# A nanobody against a Methylobacillus DUF3240 protein

A charged side chain gives up favorable contact with water when a binder covers it, so the binder has to supply polar partners in return. This site on a DUF3240 domain-containing protein from Methylobacillus posed that problem at two helical aspartates, D20 and D70, set among aromatic residues and a loop running from Y25 to P28. All structures and binding outcomes here were computed, and none was measured in the lab.

Target sequence: MSHTLIQLVVADRLEEAVIDWLLHYPQPLVFETGEVRQYGQPLHSLKEKVAGCRQQVLFTLELPSGQVDDLRSGLYQHFSTELVRFRAMKLE

Starting nanobody: QVQLVESGGGLVQAGGSLRLSCAASGFTLSGINRYWYRQAPGKEREWVAAISPGGTMIRYADSVKGRFTISRDNAKNTVYLQMNSLKPEDTAVYYCNVRIYPGGAAGRDYWGQGTQVTVSA

Modelled complex:
Amino acid sequence: MSHTLIQLVVADRLEEAVIDWLLHYPQPLVFETGEVRQYGQPLHSLKEKVAGCRQQVLFTLELPSGQVDDLRSGLYQHFSTELVRFRAMKLE
Amino acid sequence: QVQLVESGGGLVQAGGSLRLSCAASGFTLSGINRYWYRQAPGKEREWVAAISPGGTMIRYADSVKGRFTISRDNAKNTVYLQMNSLKPEDTAVYYCNVRIYPGGAAGRDYWGQGTQVTVSA
């Protein structure tokens, strides 16, 4: 059974909602969160321009690879791809 | 506006079976986790079963494992609970539930009106 490492990069205003969604997943998922600052993209809001970066939250969790598409589709039913980015890295 | 309607409840003797359905309207729930809860007289509502959108994550309360099976038909916007080997302690009103995050706000629970299941000794 292969596993996949998942990273979610989440707009900071959505942090609580994404935490709640993961904790209510059919079985609570074990995940970590950390604050990150994103550089290199154009900044449009006053908050971002004052900060010089886009502040986001990184979520990290592992899943059996066969469950990844199920979780991703459920996530994007609730949250836009512009505000929540999904990264997946298959582990051996 | 999400509307959930449970059906399939009834009176059954111990050892019998029932199949509950929960049809949803007003919102497509194919990408949404689906849940069953139940509430016996004088007790708090308790979780019974859950299923992820793709069906790859399914979980049951310990009290029903091996006897109940949750499934879903996304084309019909419906979730099912097959209840086998029923016991008197399974007597309860059974509710289906979804939790939705509108606009990234805090999650909001939606409940059906419930369907009564009565298991006689």
């Amino acid at each position: 059974m292969s596993h996949t490492l998942i990273q979610l990069v989440v707009a900071d205003r959505l942090e609580e909602a994404v935490i709640d969604w993961l904790l209510h997943y059919p079985q609570p998922l074990v995940f970590e969160t950390g604050e990150v600052r994103q550089y290199g993209q154009p900044l449009h809001s006053l908050k971002e321009k004052v900060a010089g970066c886009r502040q986001q939250v990184l979520f990290t969790l592992e899943l059996p690879s066969g469950q990844v598409d199920d979780l991703r589709s459920g996530l994007y039913q609730h949250f836009s791809t512009e505000l929540v980015r999904f990264r997946a890295m298959k582990l051996e | 506006q999400v509307q959930l309607v449970e059906s399939g409840g009834g009176l059954v003797q111990a050892g019998g079976s029932l199949r509950l359905s929960c049809a949803a309207s007003g919102f497509t729930l194919s990408g949404i986790n689906r849940y069953w809860y139940r509430q016996a007289p004088g007790k708090e509502r308790e979780w019974v079963a859950a299923i992820s959108p793709g069906g790859t994550m399914i979980r049951y309360a310990d009290s029903v494992k091996g006897r109940f099976t949750i499934s879903r038909d996304n084309a019909k916007n419906t979730v099912y609970l097959q209840m086998n080997s029923l016991k008197p302690e399974d007597t309860a009103v059974y509710y289906c539930n979804v939790r939705i995050y509108p606009g990234g706000a805090a999650g909001r629970d939606y409940w059906g009106q419930g369907t009564q299941v009565t298991v006689s000794a």

Residues are numbered sequentially along each chain, without an antibody numbering scheme. In the starting model, the nanobody's CDR2 loop hydrogen-bonded to target D70, CDR3 engaged target D20, and CDR1 reached from target H24 and P26 across to Q77 and H78. Each step altered the parent sequence, meaning the best design up to that point, and was compared with it. Substitutions always refer to the nanobody.

## CDR1 and CDR2 against the target's loop and helices

The first step combined G31E in CDR1 with G55I in CDR2, and predicted binding was essentially unchanged. G31 had only grazed the target, whereas the glutamate rested against target Q77. I55 kept the glycine's hydrogen bond to target D70, which came from the backbone and needed no particular side chain. The parent sequence was retained.

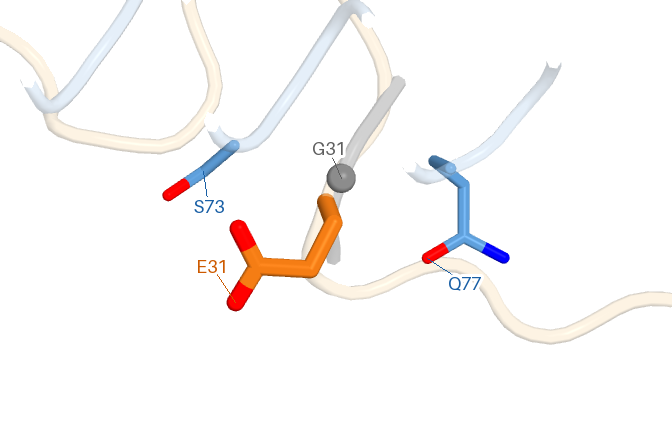
G31E near target S73 and Q77, with the old side chain in gray, the new one in orange and target residues in blue. These views use one predicted model apiece and draw its polar contacts as dashes; only those that persist from model to model count as bonds in the text.

Y35W in CDR1, together with A50V in CDR2, was predicted to weaken binding. Y35 had hydrogen-bonded to the backbone of target H24, but the bulkier tryptophan, which lacks a hydroxyl, found no lasting contact. V50 lay against target P26 as alanine had, while binder I32 lost its contact with target H78. The missing tyrosine bond was a plausible cause, and the pair was dropped.

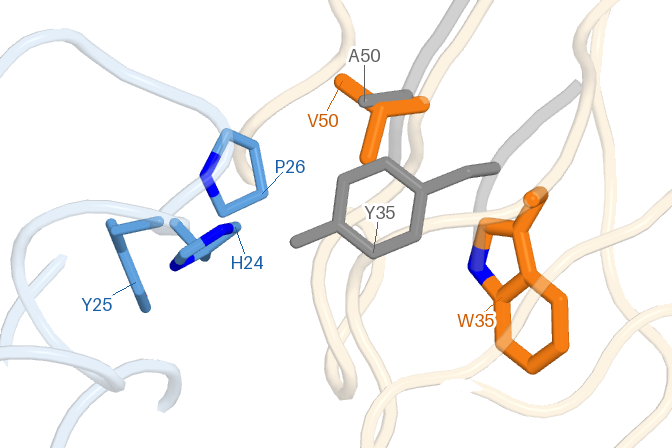
Y35W and A50V beside target H24, Y25 and P26.

Two CDR2 substitutions, P53V and M57V, came out ahead in the prediction. Proline had sat at the margin of the interface, while valine, which has a backbone NH to donate, bonded to target D70 and leaned on G74. V57 kept methionine's contacts with target Q27 and Q67 and exchanged Y25 for P26, perhaps a snugger fit for a compact side chain. Either could have been responsible, and both entered the parent sequence.

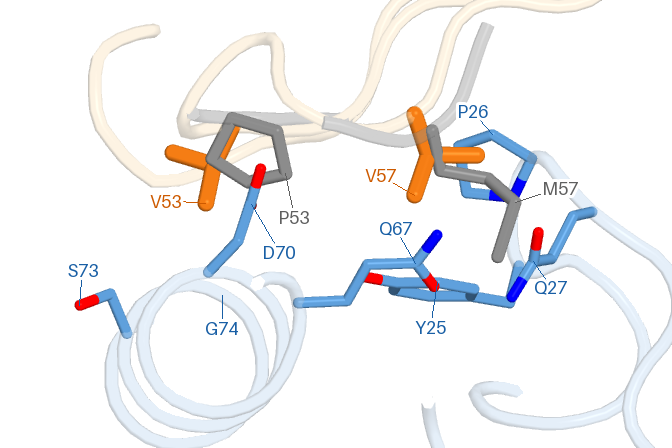
M57V and P53V with target Y25, P26, Q27, Q67, D70 and G74.

The calculation strongly disfavored Y35L in CDR1 with T56N in CDR2. Leucine lost both the tyrosine's bond to the target H24 backbone and its contact with P26. N56 stayed against target D70 and kept the backbone bond, but did not reproduce the bond from threonine's hydroxyl. Polar contacts thus disappeared in two places, and neither substitution was kept.

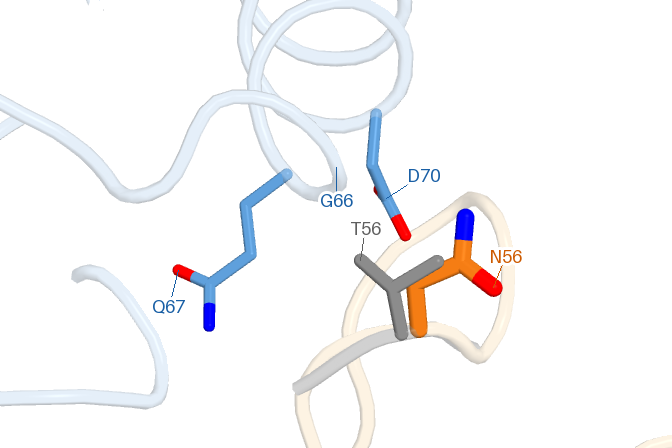
T56N next to target G66, Q67 and D70.

## The partners of target D20 and D70

Y35V, S52V and Y101L, one in each CDR, were predicted to destabilize the complex severely and were discarded. The variant could not be placed reliably, so only the old contacts offered clues. Y35 had bonded to target H24 and S52 to target D70. Y101 had nestled among target A17, W21, H78 and F79 while bonding to D20 and the W21 backbone. Every replacement removed a hydroxyl, which may explain the loss.

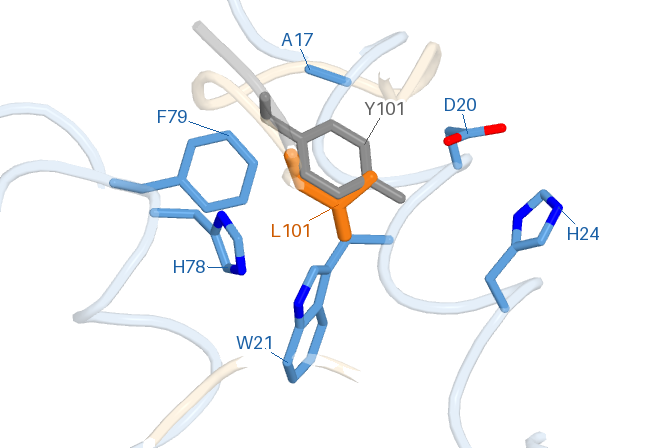
Y101L, overlaid on the earlier design's pose, among target A17, D20, W21, H78 and F79.

In CDR3, I100L with Y101I came out behind in the prediction. Position 100 only brushed target H78 with either side chain. I101 still touched target A17, W21 and F79, but lost the hydrogen bonds and the contacts with D20 and H78. A hydrophobic side chain apparently did only part of tyrosine's job, and the parent sequence stood.

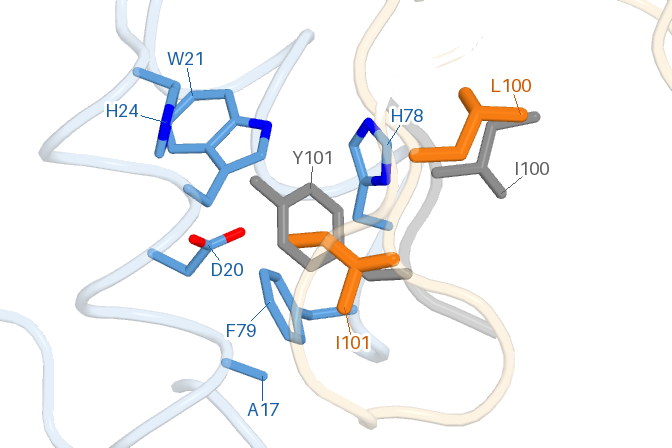
Y101I and I100L with target A17, D20, W21, H78 and F79.

Pairing S52N in CDR2 with R99G in CDR3 was predicted to impair binding greatly, and the pair was set aside. R99 had formed a salt bridge with target D20 and lain along H24, and glycine could do neither. Asparagine can donate hydrogen bonds but may have been too long for serine's place beside target D70. With no dependable model of the complex, both explanations remained inferences.

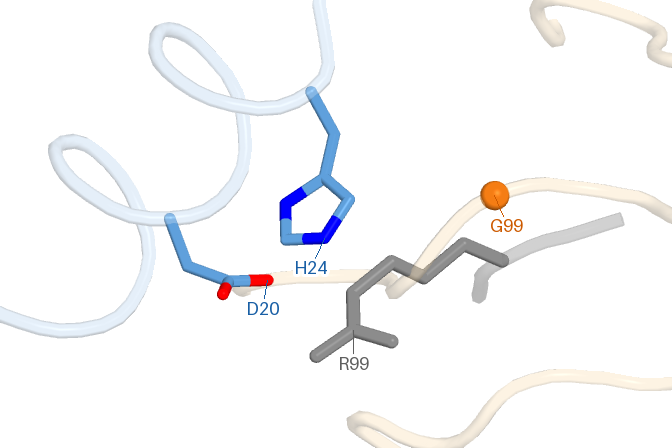
R99G, overlaid on the earlier design's pose, near target D20 and H24.

The next step, S52K and T56M in CDR2 with G104S in CDR3, fell far behind in the prediction and was not kept. Its placement on the target was uncertain. G104 had been peripheral, near target L14, A17 and F79, whereas S52 and T56 had both offered hydroxyls to target D70. Lysine's charge complements aspartate, but its long chain probably could not stand in for a small donor at close range.

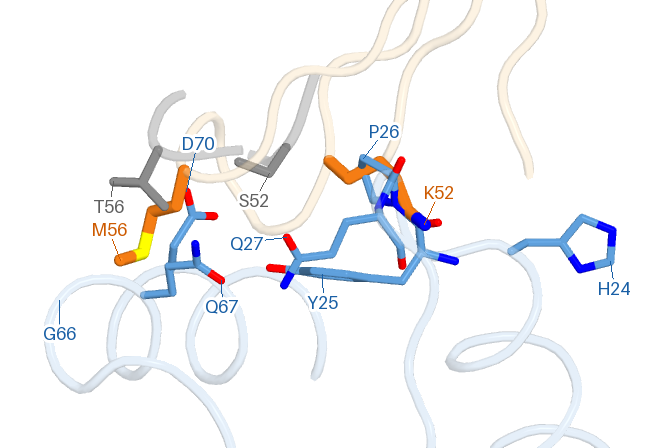
S52K and T56M, overlaid on the earlier design's pose, near target P26, Q67 and D70.

I51W in CDR2 and Y101R in CDR3 were heavily disfavored by the calculation and rejected. No trustworthy binding arrangement emerged. Arginine would have brought a charge to the largely hydrophobic patch around target W21 and F79, where the tyrosine ring had sat. I51 had hardly reached target P26, but a tryptophan there might have disturbed the nanobody's own packing.

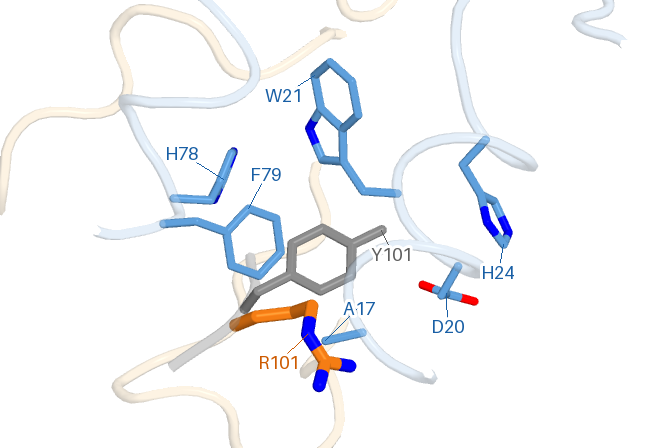
Y101R, overlaid on the earlier design's pose, among target A17, D20, W21, H78 and F79.

I51K in CDR2 with G107L in CDR3 was predicted to weaken binding, so the parent sequence stayed. Before and after, position 51 merely skimmed target P26 and position 107 skimmed target D20. The contacts did not explain this result.

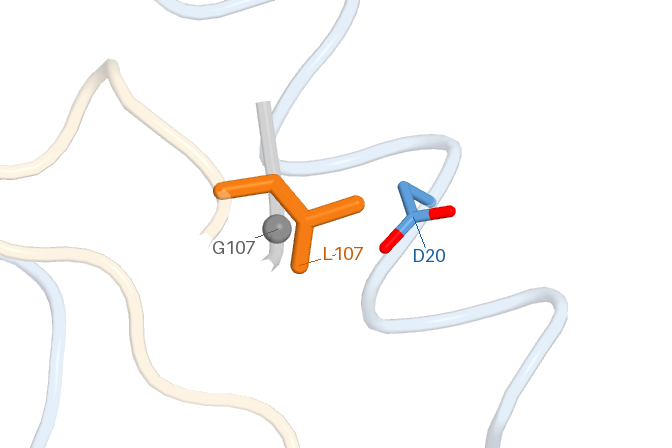
G107L near target D20.

S52R and G54Y in CDR2, joined by Y101F in CDR3, were predicted to destabilize the complex sharply and were abandoned. The model gave no credible placement. S52 and G54 had both bonded to target D70, and large replacements may have crowded that turn. Phenylalanine kept the ring at 101 but lacked the hydroxyl that could bond to target D20, although this step could not isolate that cost.

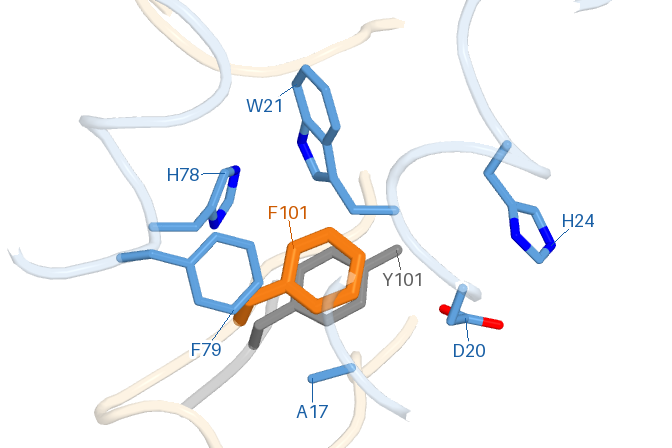
Y101F, overlaid on the earlier design's pose, with target A17, D20, W21, H78 and F79.

## The rim of the site and its polar contacts

G31L and I32L in CDR1, with A106P in CDR3, were predicted to improve binding. L31 settled against target Q77, which glycine had scarcely reached, and L32 preserved the contact with target H78. Unlike alanine, P106 lightly touched target E16, A17 and D20, and neighboring binder G107 gained a backbone hydrogen bond to D20. Proline may have stiffened CDR3 in a useful shape, but its share of the gain was unknown. All three joined the parent sequence.

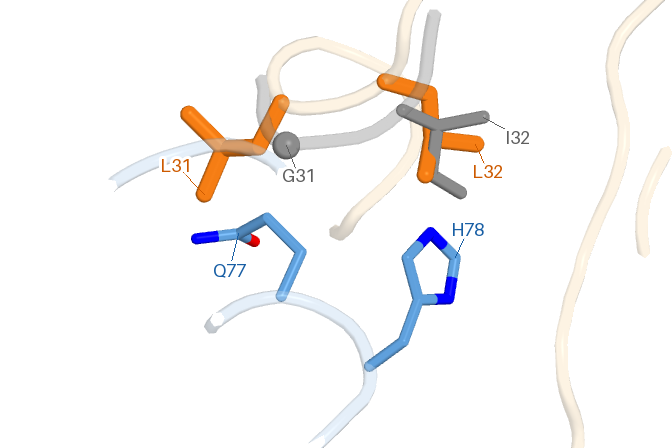
I32L and G31L against target Q77 and H78.

The calculation disfavored the CDR2 trio I51L, G54E and T56V. L51 remained marginal to target P26. E54 kept its backbone bond to target D70, pressed against D70 and S73 and bonded to S73, while binder S52 newly touched target P26. However, V56, though it contacted target Q67 and D70, had no hydroxyl for D70, and binder G55 lost its backbone bond there. The added contacts seemingly did not make up for fewer donors and an extra negative charge near the aspartate, and the trio was dropped.

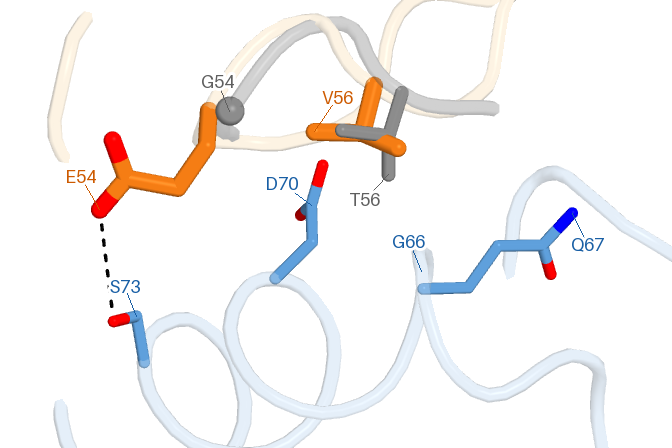
T56V and G54E with target Q67, D70 and S73.

R59K in CDR2 and R99H in CDR3 were together predicted to impair binding. R59 had bonded to the backbone of target P26 and rested on P28, whereas lysine contacted only Q27. H99 stayed against target H24, but a hydrogen bond to D20 replaced the salt bridge, a likely cost for a shorter, mostly neutral side chain. Binder I100 gained contact with target H78, yet both arginines remained in the parent sequence.

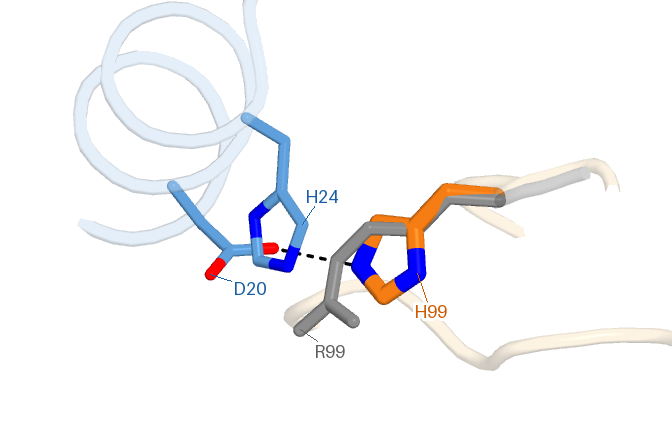
R99H beside target D20 and H24.

## The CDR2 turn and its neighbors

L31V in CDR1 with S52D in CDR2 was predicted to weaken binding substantially and was not adopted. V31 kept the contact with target Q77 and added a backbone bond to it. D52 bonded to target Y25 and touched P26, but put a negative charge right against target D70. Serine's bond to D70 vanished, as did the backbone bonds from binder V53 and G55, suggesting that repulsion had displaced the turn.

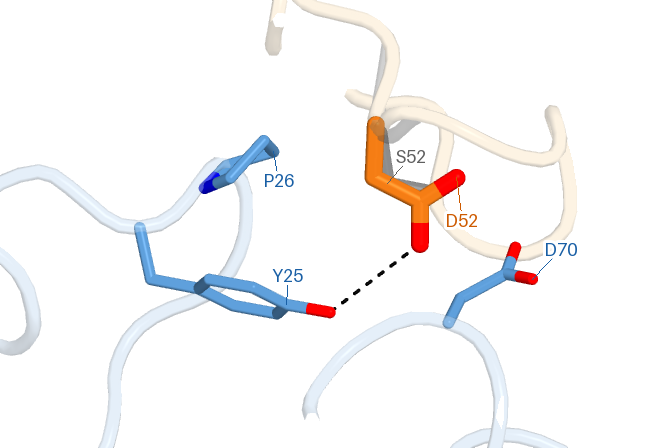
S52D with target Y25, P26 and D70.

S52K in CDR2, this time with R99Y in CDR3, came out far behind in the prediction and was discarded. The complex could not be modelled with confidence. Tyrosine could not form arginine's salt bridge with target D20, and lysine again removed the small hydroxyl-bearing partner of target D70, so both acidic sites may have suffered.

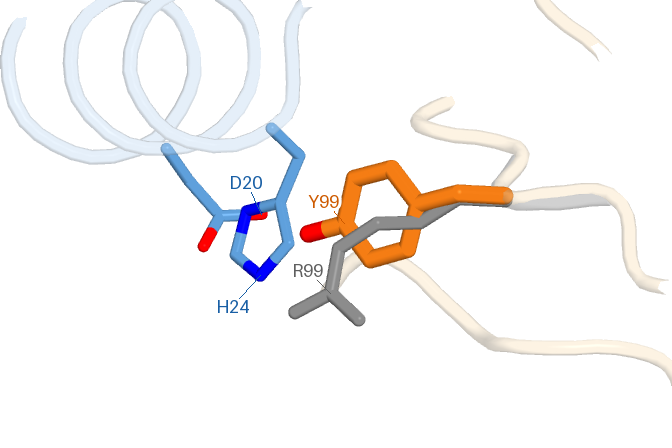
R99Y, overlaid on the earlier design's pose, near target D20 and H24.

Within CDR2, V53P and G55S were predicted to strengthen binding and were carried into the parent sequence. Restoring proline gave up valine's backbone bond to target D70 and left only faint contact with D70, S73 and G74. S55 kept glycine's backbone bond to D70. The contacts did not account for the gain, though both residues are less flexible than those they replaced and may have steadied the turn.

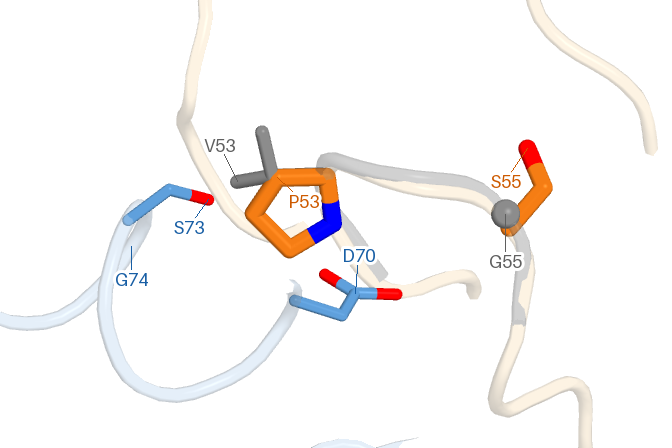
V53P and G55S near target D70, S73 and G74.

R59E in CDR2 with P106Y in CDR3 was strongly disfavored by the calculation and rejected. R59 had lain along target P26, Q27 and P28, while the shorter, oppositely charged glutamate made no persistent contact. Y106 likewise lost proline's light touch on target E16 and A17, and may have changed the shape of CDR3.

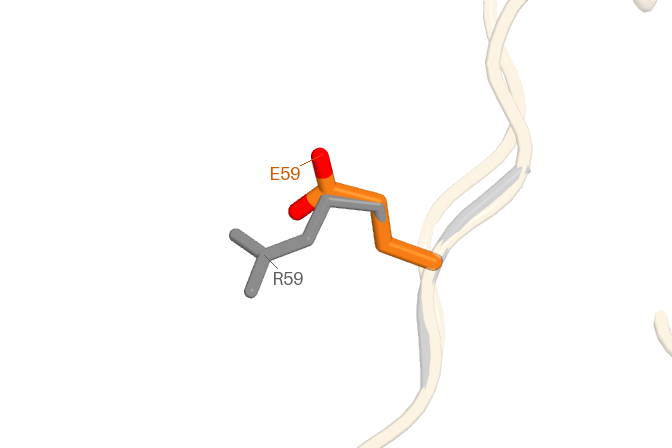
R59E, with the old binder laid onto the new pose and no target residue close enough to be drawn.

## What the target asks of a binder

The best design came from the V53P and G55S step. It differed from the start by G31L, I32L, G55S, M57V and A106P, had a confidently modelled interface, and was predicted to bind far better.

Final nanobody: QVQLVESGGGLVQAGGSLRLSCAASGFTLSLLNRYWYRQAPGKEREWVAAISPGSTVIRYADSVKGRFTISRDNAKNTVYLQMNSLKPEDTAVYYCNVRIYPGGAPGRDYWGQGTQVTVSA

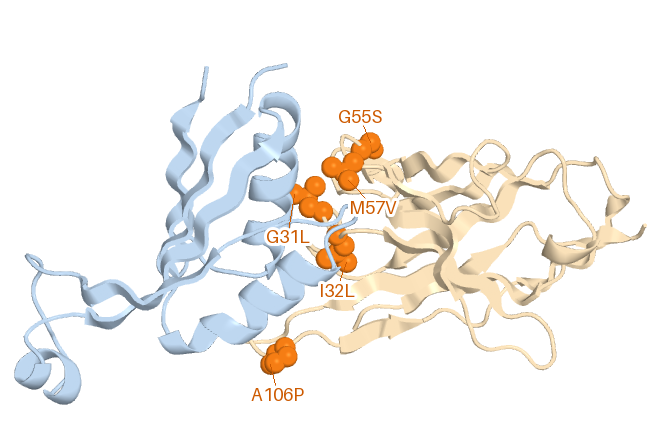
The whole final complex, with the target in pale blue, the binder in pale orange and side chains that differ from the start as orange spheres.

Because substitutions always came in groups, preferences at single positions remain inferences. At target D70, the predictions favored a compact CDR2 turn, with hydroxyls from binder S52 and T56 and backbone donors at 54 to 56. At target D20, they favored a salt bridge from binder R99, a backbone bond from G107, and Y101, whose ring also lay among target A17, W21, H78 and F79.

Along target H24 to P28, the favored binder residues were Y35 for its backbone-directed hydrogen bond, compact A50 and V57, and the long R59. Leucines at 31 and 32 faced target Q77 and H78 in an improved design that also brought in P106.

The predictions argued against replacing binder Y35, S52, T56, R99 or Y101, even with similar residues, and against disturbing I51 or R59. Above all, they favored keeping bulk and negative charge away from binder positions 52 and 54, and leaving both target aspartates with their polar partners.